# Minibinder variants against ZnuC

The target was the zinc import ATP-binding protein ZnuC from Bacteroidales.

Target sequence: MKAEGLLLQAGSVSAGYEARRVLCEVSFAVSADDFIILRGPNGGGKTTLLRLMAGLLAVGEGCMERQSRLRIGYLPQQRHIDRRFPITVGEVVRSGLMAAKPWWRHTSRTLTEQADNAMRQLDIAHLSKRPISDLSGGQWQRTLLARALASQPHLLLLDEPDTHLDAATKALLYDILAREATRRAVVVVSHDEELPRRVSSHQLWRVEGGRIHVQ

Starting minibinder: MSKEQKEFSKEAFKKAAKKLGEDWEKLLKDEKEREKAYRNALLFSPDPEELIERIEEYIKKLKKENR

The predicted pose of the binder on its target:
């Protein structure tokens, strides 16, 4: 079910890691119909901004408000994940459902069905029991995308989802993202020029020096 | 990740390694790789019991790779 209106609102938020502030008094809003492409130099704050939006990084200063019961799907950068981790495709996808408040839904039949549905939608159900170490880059990418989509999120956050994909695989990804844009808000870090051509109603945000510049 | 979650993950790796007869910091000497392991465990195993099981399996795998 697609949410309506304002999903996230940040007022002068600063955030970072232990001794280092990465985001410096950023203010922004994300609405249910938004498709936002984050650009800017490496180290400028793009990944940190996504983690802040995902609730994986605490607000240091400022304020941030979230729509009630907001479901967020998060696709992290591939290089931040050790594929030797002893986990199967199905288990990775299921882990995306634990991001909500699932203490009363732990290991339920409903969670298994949601994970299975996401895997079928991305054509990886046949890989469900395969260790992630055995996957191709494209199969791994679809696994991470299935993980992010399993909860049927209102907001989909993607950190460089098109890295290491050949042109044909990127085109399929962008078709999927264009379809997802009709169902949910999307914030994506991507440097590829084809993505903005595929989603006509998009915004470009430049993230640099820990600040956001809407273009 | 919260400070408490990160410390829980780090201690779980140390305990699992010790349980298997290993010193965690000797098993994986690169501090950056150890930090990645703590974060990956939390990312894929938000349930504490599942987290511990995955960490033990990971330690066993690293132990085999070092032989």
């Amino acid at each position: 079910m697609k949410a309506e209106g304002l999903l996230l609102q940040a007022g002068s938020v600063s955030a970072g890691y232990e001794a280092r502030r990465v985001l410096c008094e950023v203010s922004f809003a994300v609405s249910a119909d938004d498709f936002i492409i984050l650009r800017g130099p490496n180290g400028g704050g793009k990944t940190t901004l996504l983690r802040l939006m995902a609730g994986l990084l605490a607000v240091g200063e400022g304020c941030m408000e979230r729509q009630s019961r907001l479901r967020i799907g998060y696709l992290p950068q591939q290089r931040h994940i050790d594929r030797r981790f002893p986990i199967t495709v199905g288990e990775v996808v299921r882990s995306g459902l634990m991001a909500a408040k699932p203490w009363w839904r732990h290991t339920s039949r409903t969670l298994t069905e949601q994970a299975d549905n996401a895997m079928r939608q991305l054509d990886i159900a046949h890989l469900s029991k395969r260790p992630i170490s055995d996957l191709s880059g494209g199969q791994w990418q679809r696994t991470l995308l299935a993980r992010a989509l399993a909860s049927q999120p209102h907001l989909l956050l993607l950190d460089e989802p098109d890295t290491h994909l050949d042109a044909a695989t990127k085109a399929l990804l962008y078709d999927i993202l264009a379809r997802e844009a009709t169902r949910r808000a999307v914030v994506v870090v991507s440097h590829d020029e084809e993505l903005p051509r595929r989603v006509s109603s998009h915004q470009l945000w430049r993230v640099e020096g820990g600040r956001i510049h809407v273009q | 990740m919260s400070k408490e979650q990160k410390e829980f993950s780090k201690e779980a790796f140390k305990k699992a390694a010790k349980k298997l007869g290993e010193d965690w910091e000797k098993l994986l000497k690169d501090e950056k790789e150890r930090e990645k392991a703590y974060r990956n465990a939390l990312l894929f195993s938000p349930d504490p019991e599942e987290l511990i099981e995955r960490i033990e399996e990971y330690i066993k795998k690293l132990k085999k790779e070092n032989r």

All structures and binding effects here were predicted by computation, and none was measured experimentally.

## 1. K36I

In the binder's second helix, K36 hydrogen-bonded to the backbone of target R79 and lay against target H80 and D82. The K36I variant, set against the starting design, was a stronger predicted binder and became the baseline. I36 traded those contacts for one with target I81, and binder E33 no longer sat near the like-charged target D82. Pairing two hydrophobic side chains probably outweighed the lost hydrogen bond.

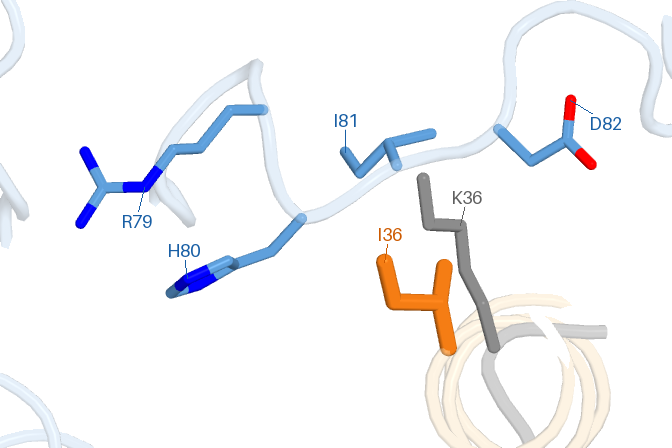
K36I beside target R79, H80, I81 and D82, with the old side chain gray, the new one orange and target residues blue. Dashes in these pictures mark polar contacts in a single prediction; the text follows the consensus of the predictions, so the two can differ.

## 2. L62Y

L62, in the binder's third helix, only grazed target R84. Predicted binding after L62Y deteriorated sharply. The tyrosine found no steady partner, while binder Y58 lost its packing against target D82, and binder K61 its packing against target R84. The bulky ring may have unsettled its neighbors.

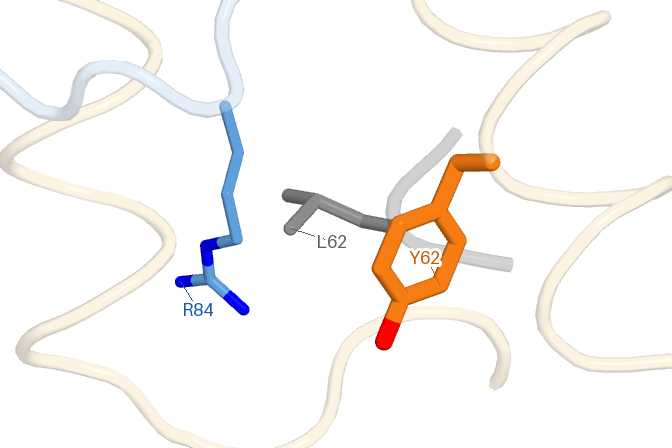
L62Y with target R84.

## 3. N40T

In the binder's second helix, N40 hydrogen-bonded to the backbone of target H80 and D82 and touched target I81. What was modeled in this case was N40T, and it appeared to enhance binding, so it joined the baseline. T40 kept the bond to D82 and rested against target D82 and F85, while binder I36 and L43 gained contacts along target H80–D82. Threonine's methyl group probably suited this partly nonpolar surface, although binder E50 lost its salt bridge to target R94.

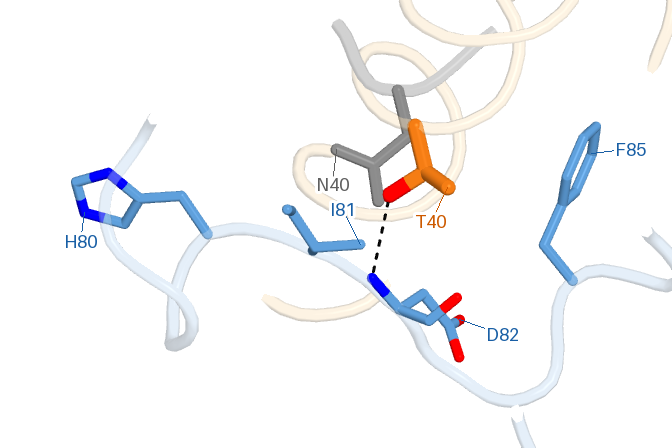
N40T with target H80, I81, D82 and F85.

## 4. K61R

K61, in the binder's third helix, donated a hydrogen bond to the backbone of target R84. It seemed that K61R left predicted affinity about where it was, and the baseline stood. R61 lay against target P86 instead, apparently an even exchange.

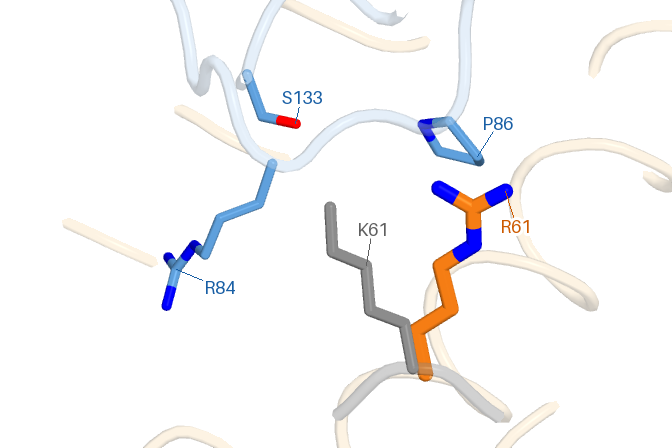
K61R with target R84, P86 and S133.

## 5. E57K

One turn earlier, binder E57 rested on target P86. The E57K variant was a roughly equivalent binder in the prediction and was not retained. K57 kept that contact, although binder R54 lost a hydrogen bond to the P86 backbone. Either side chain can offer methylene groups to a proline ring, which may explain why charge mattered little.

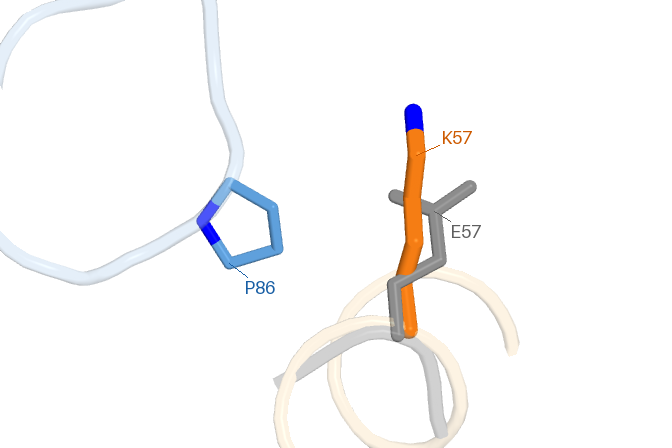
E57K with target P86.

## 6. E50S

E50, early in the binder's third helix, had no steady target contact in this baseline. Computed binding after E50S deteriorated. Serine made no lasting contact either, so the interface offered no explanation.

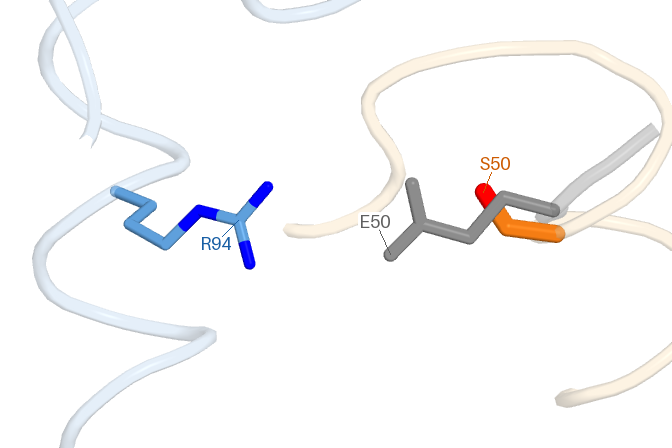
E50S with target R94.

## 7. E11R, L62R and E65A

Binder E11, in the first helix, had no stable target partner, while L62 and E65 in the third only brushed target R84. Modeled together, E11R, L62R and E65A appeared to enhance binding, and all three entered the baseline. R62 formed a salt bridge with target D82 and lay against target R84 despite their like charges. R11 and A65 made no steady contact, but binder L51 and I55 now reached target F85. The new bridge and packing plausibly helped, though no single replacement could be credited.

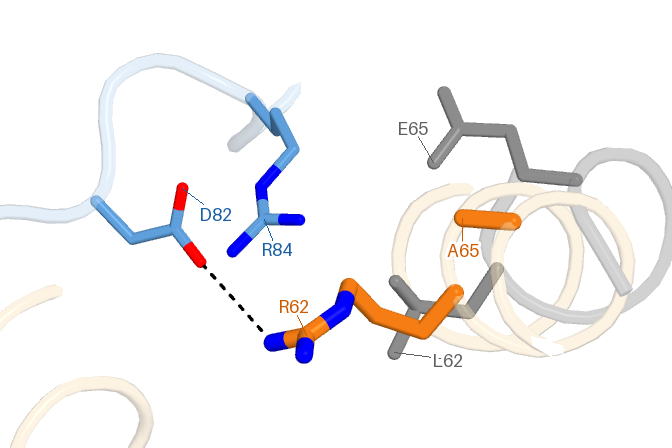
L62R and E65A with target D82 and R84.

## 8. K29P, D30S and A37I

Binder loop residues K29 and D30, and A37 in the second helix, all lacked steady target contacts. It seemed that K29P, D30S and A37I together left predicted affinity much lower. I37 met target D82, but binder I36, R39 and F44 lost contact with target I81, H80 and F85, respectively. Proline restricts the backbone, so the altered loop may have shifted the second helix, but the replacements were not separated.

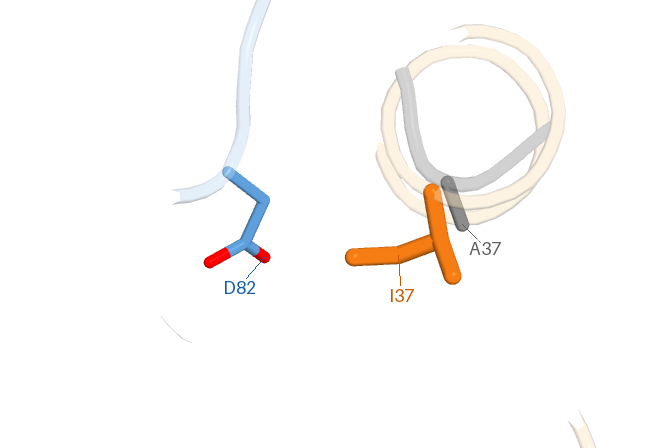
A37I with target D82.

## 9. R62D

Binder R62 bridged to target D82 and lay against target R84. The R62D variant, set against the baseline, was a far weaker predicted binder. D62 formed a salt bridge with R84 instead, while binder L51 and I55 came away from target F85. A long cation reaching D82 apparently suited this site much better than a short anion, even one with a partner.

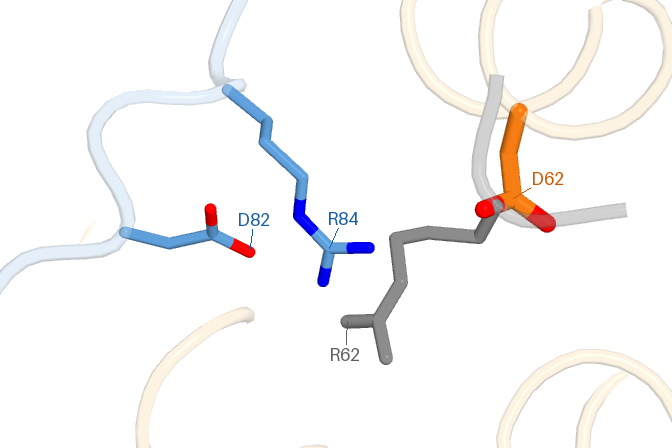
R62D with target D82 and R84.

## 10. E50R

Binder E50 still had no steady partner on the target. Predicted binding after E50R deteriorated. R50 only skimmed target E91, and binder L51 and I55 lost their contacts with target F85. Since serine had also fared worse, glutamate may have contributed indirectly, perhaps by stabilizing the start of its helix.

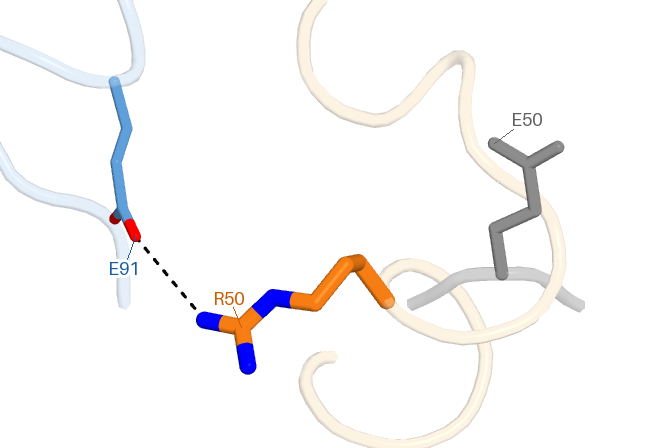
E50R with target E91.

## 11. R39N

R39, in the binder's second helix, leaned on target H80 near the like-charged target R51. R39N was modeled and appeared to impair binding. N39 hydrogen-bonded to the H80 backbone, but packing was lost there, between binder L51 and I55 and target F85, and between binder R62 and target R84. Those losses probably outweighed the relief of charge repulsion.

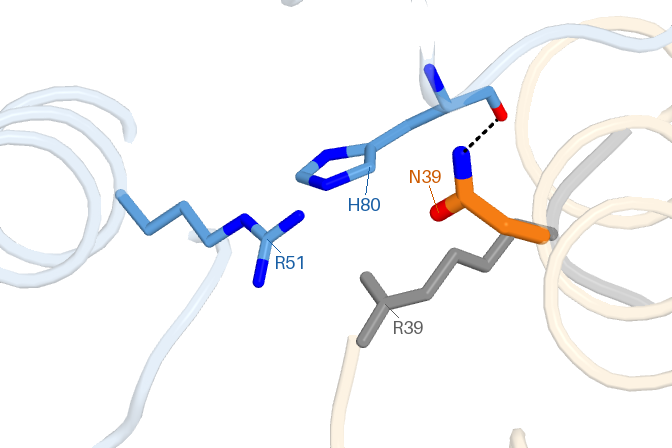
R39N with target R51 and H80.

## 12. E50R, E53K and K63A

E50, E53 and K63, all in the binder's third helix, had no lasting target contacts. It seemed that E50R, E53K and K63A left computed affinity far lower. Only R50 reached the target, grazing M98, and binder R39, L43 and L51 lost contact with target H80, P76 and F85, respectively. The drop exceeded that of E50R alone, possibly because further positive charge near binder R54 strained the helix.

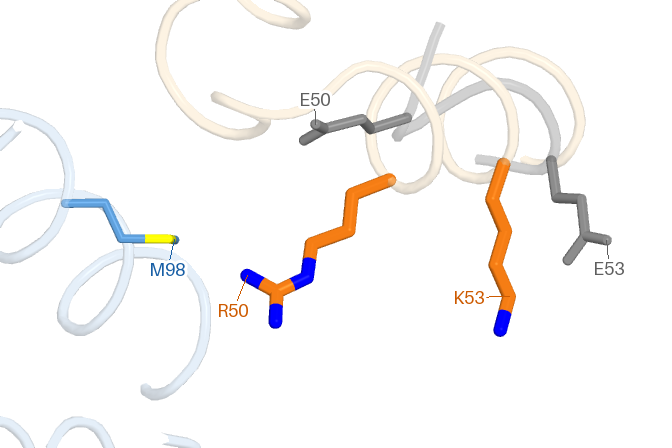
E50R and E53K with target M98.

## 13. L27V, A37I and E57V

Binder loop residue L27 and helical A37 had no steady target partners, while E57 rested on target P86. The variant with L27V, A37I and E57V was predicted to bind about as well as the baseline, which stayed in place. I37 touched target D82 and F85, V57 kept P86, and V27 made no steady contact. Losses elsewhere, including binder L51 on target F85, may have offset the gains. The result also suggested that A37I alone did not account for variant 8.

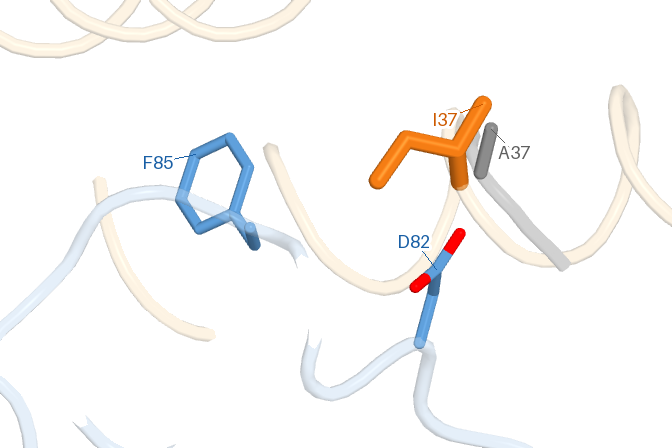
A37I with target D82 and F85.

## 14. A37I, R39E and E50R

Binder A37 and E50 lacked steady target contacts, and R39 lay on target H80 near target R51. Predicted binding after A37I, R39E and E50R remained comparable, and the baseline was unchanged. E39 and R50 formed salt bridges with target R51 and E91, respectively, and I37 met target D82 and F85. However, binder F44 and L51 both left F85, so better charge pairing may have been canceled by poorer packing.

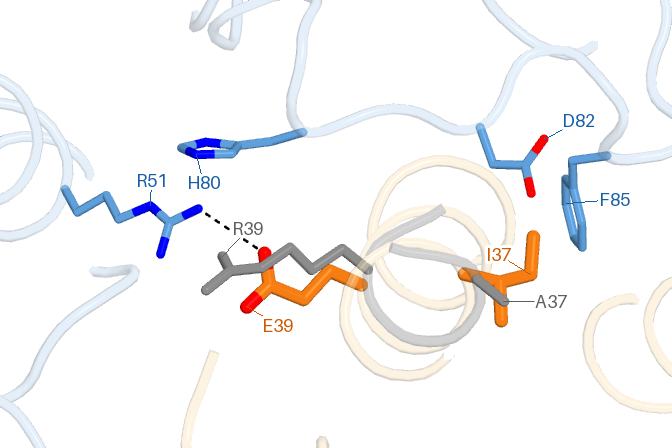
R39E and A37I with target R51, H80, D82 and F85.

## 15. F44A

F44, at the end of the binder's second helix, sat against target F85, I87 and V92. The modeled F44A replacement appeared to impair binding severely. Alanine reached only I87, and neighboring binder L43 lost its contact with target P76 and its backbone hydrogen bond to target R147. A methyl group was probably too small to cover this hydrophobic patch.

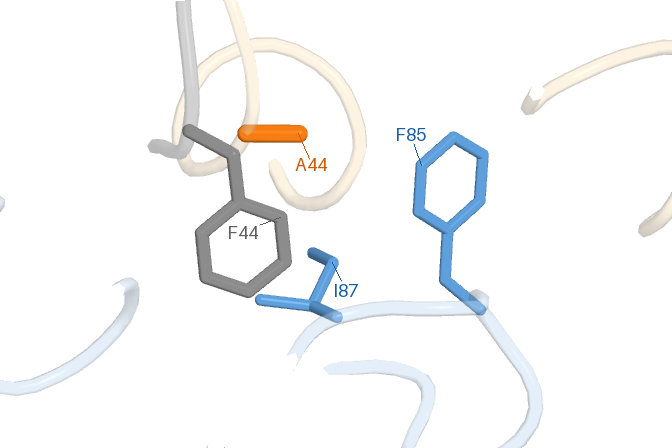
F44A with target F85 and I87, the old binder superimposed on the new pose.

## 16. L51Y, I55V and K61R

In the binder's third helix, L51 and I55 contacted target F85, and K61 brushed target R84 and P86. It seemed that L51Y, I55V and K61R left predicted affinity lower. Neither Y51 nor V55 held a target contact, R61 lay on P86, and binder R62 lost its bridge to target D82. K61R had been neutral on an earlier baseline, so the altered side chains around F85 were the likelier cause.

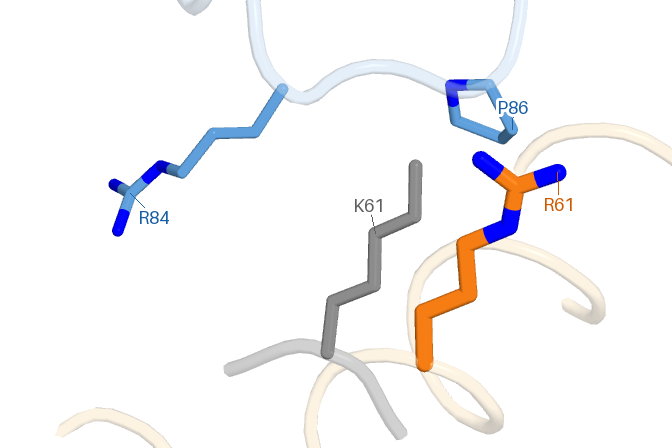
K61R with target R84 and P86.

## 17. S45E, E57V and K64E

Binder S45, in the loop after the second helix, and K64, in the third, had no steady target contacts, while E57 touched target P86. The variant with S45E, E57V and K64E was a weaker predicted binder than the baseline. V57 retained P86, E64 found no partner, and E45 settled against target F85 as binder L51 left it. A carboxylate beside that nonpolar ring may have been unfavorable, though it was not tested alone.

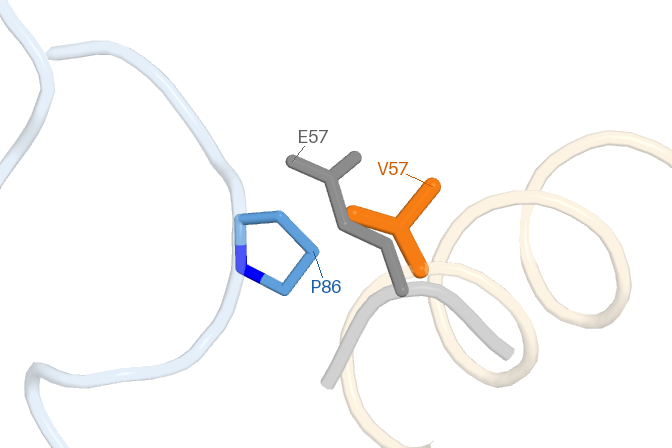
E57V with target P86.

## 18. F44Y

Binder F44 covered target F85, I87 and V92. Computed binding after F44Y deteriorated steeply. Y44 kept I87 but exchanged F85 and V92 for target E91, and binder L43 again lost its contact with target P76 and its hydrogen bond to target R147. Together with F44A, this suggested a closely fitted nonpolar site with little tolerance for an added hydroxyl.

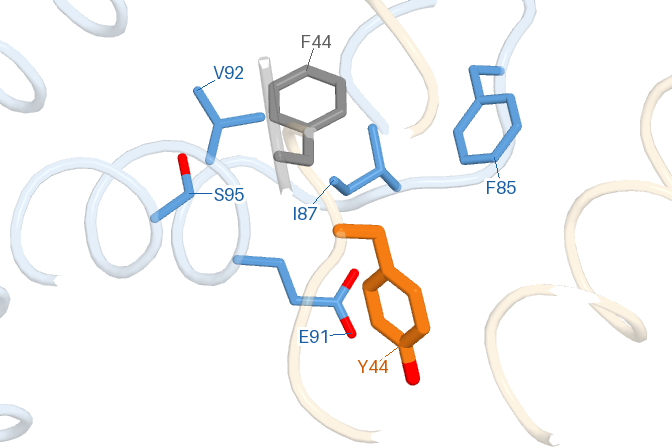
F44Y with target F85, I87, E91, V92 and S95.

## The resulting design

The best design was variant 7, carrying E11R, K36I, N40T, L62R and E65A. It was predicted to bind far better than the start, with a confidently modeled interface.

Final sequence: MSKEQKEFSKRAFKKAAKKLGEDWEKLLKDEKEREIAYRTALLFSPDPEELIERIEEYIKKRKKANR

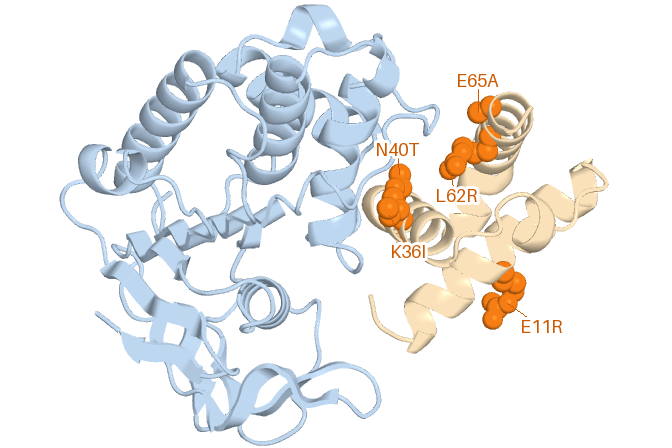
The final complex, with the target pale blue, the binder pale orange and side chains that differ from the start as orange spheres.

## What the predictions favored

The predictions favored nonpolar coverage of target I81, F85, I87 and V92, supported by polar contacts to target D82. On the binder's second helix, this meant phenylalanine at 44, hydrophobic isoleucine at 36 and threonine at 40, which combined a hydrogen bond with packing. Binder L43 also contacted target P76, I81 and R147.

On the third helix, L51 and I55 flanked target F85, R54 paired with target E91, and Y58 and R62 engaged target D82. The roles of L43, R54 and Y58 rested on modeled contacts alone, since they were never replaced. Positions 57 and 61 tolerated the single replacements tried.

The predictions argued against alanine or tyrosine at binder position 44, tyrosine or aspartate at 62, asparagine at 39, and replacing E50 on its own. New salt bridges brought no net predicted gain in variants that lost packing against target F85.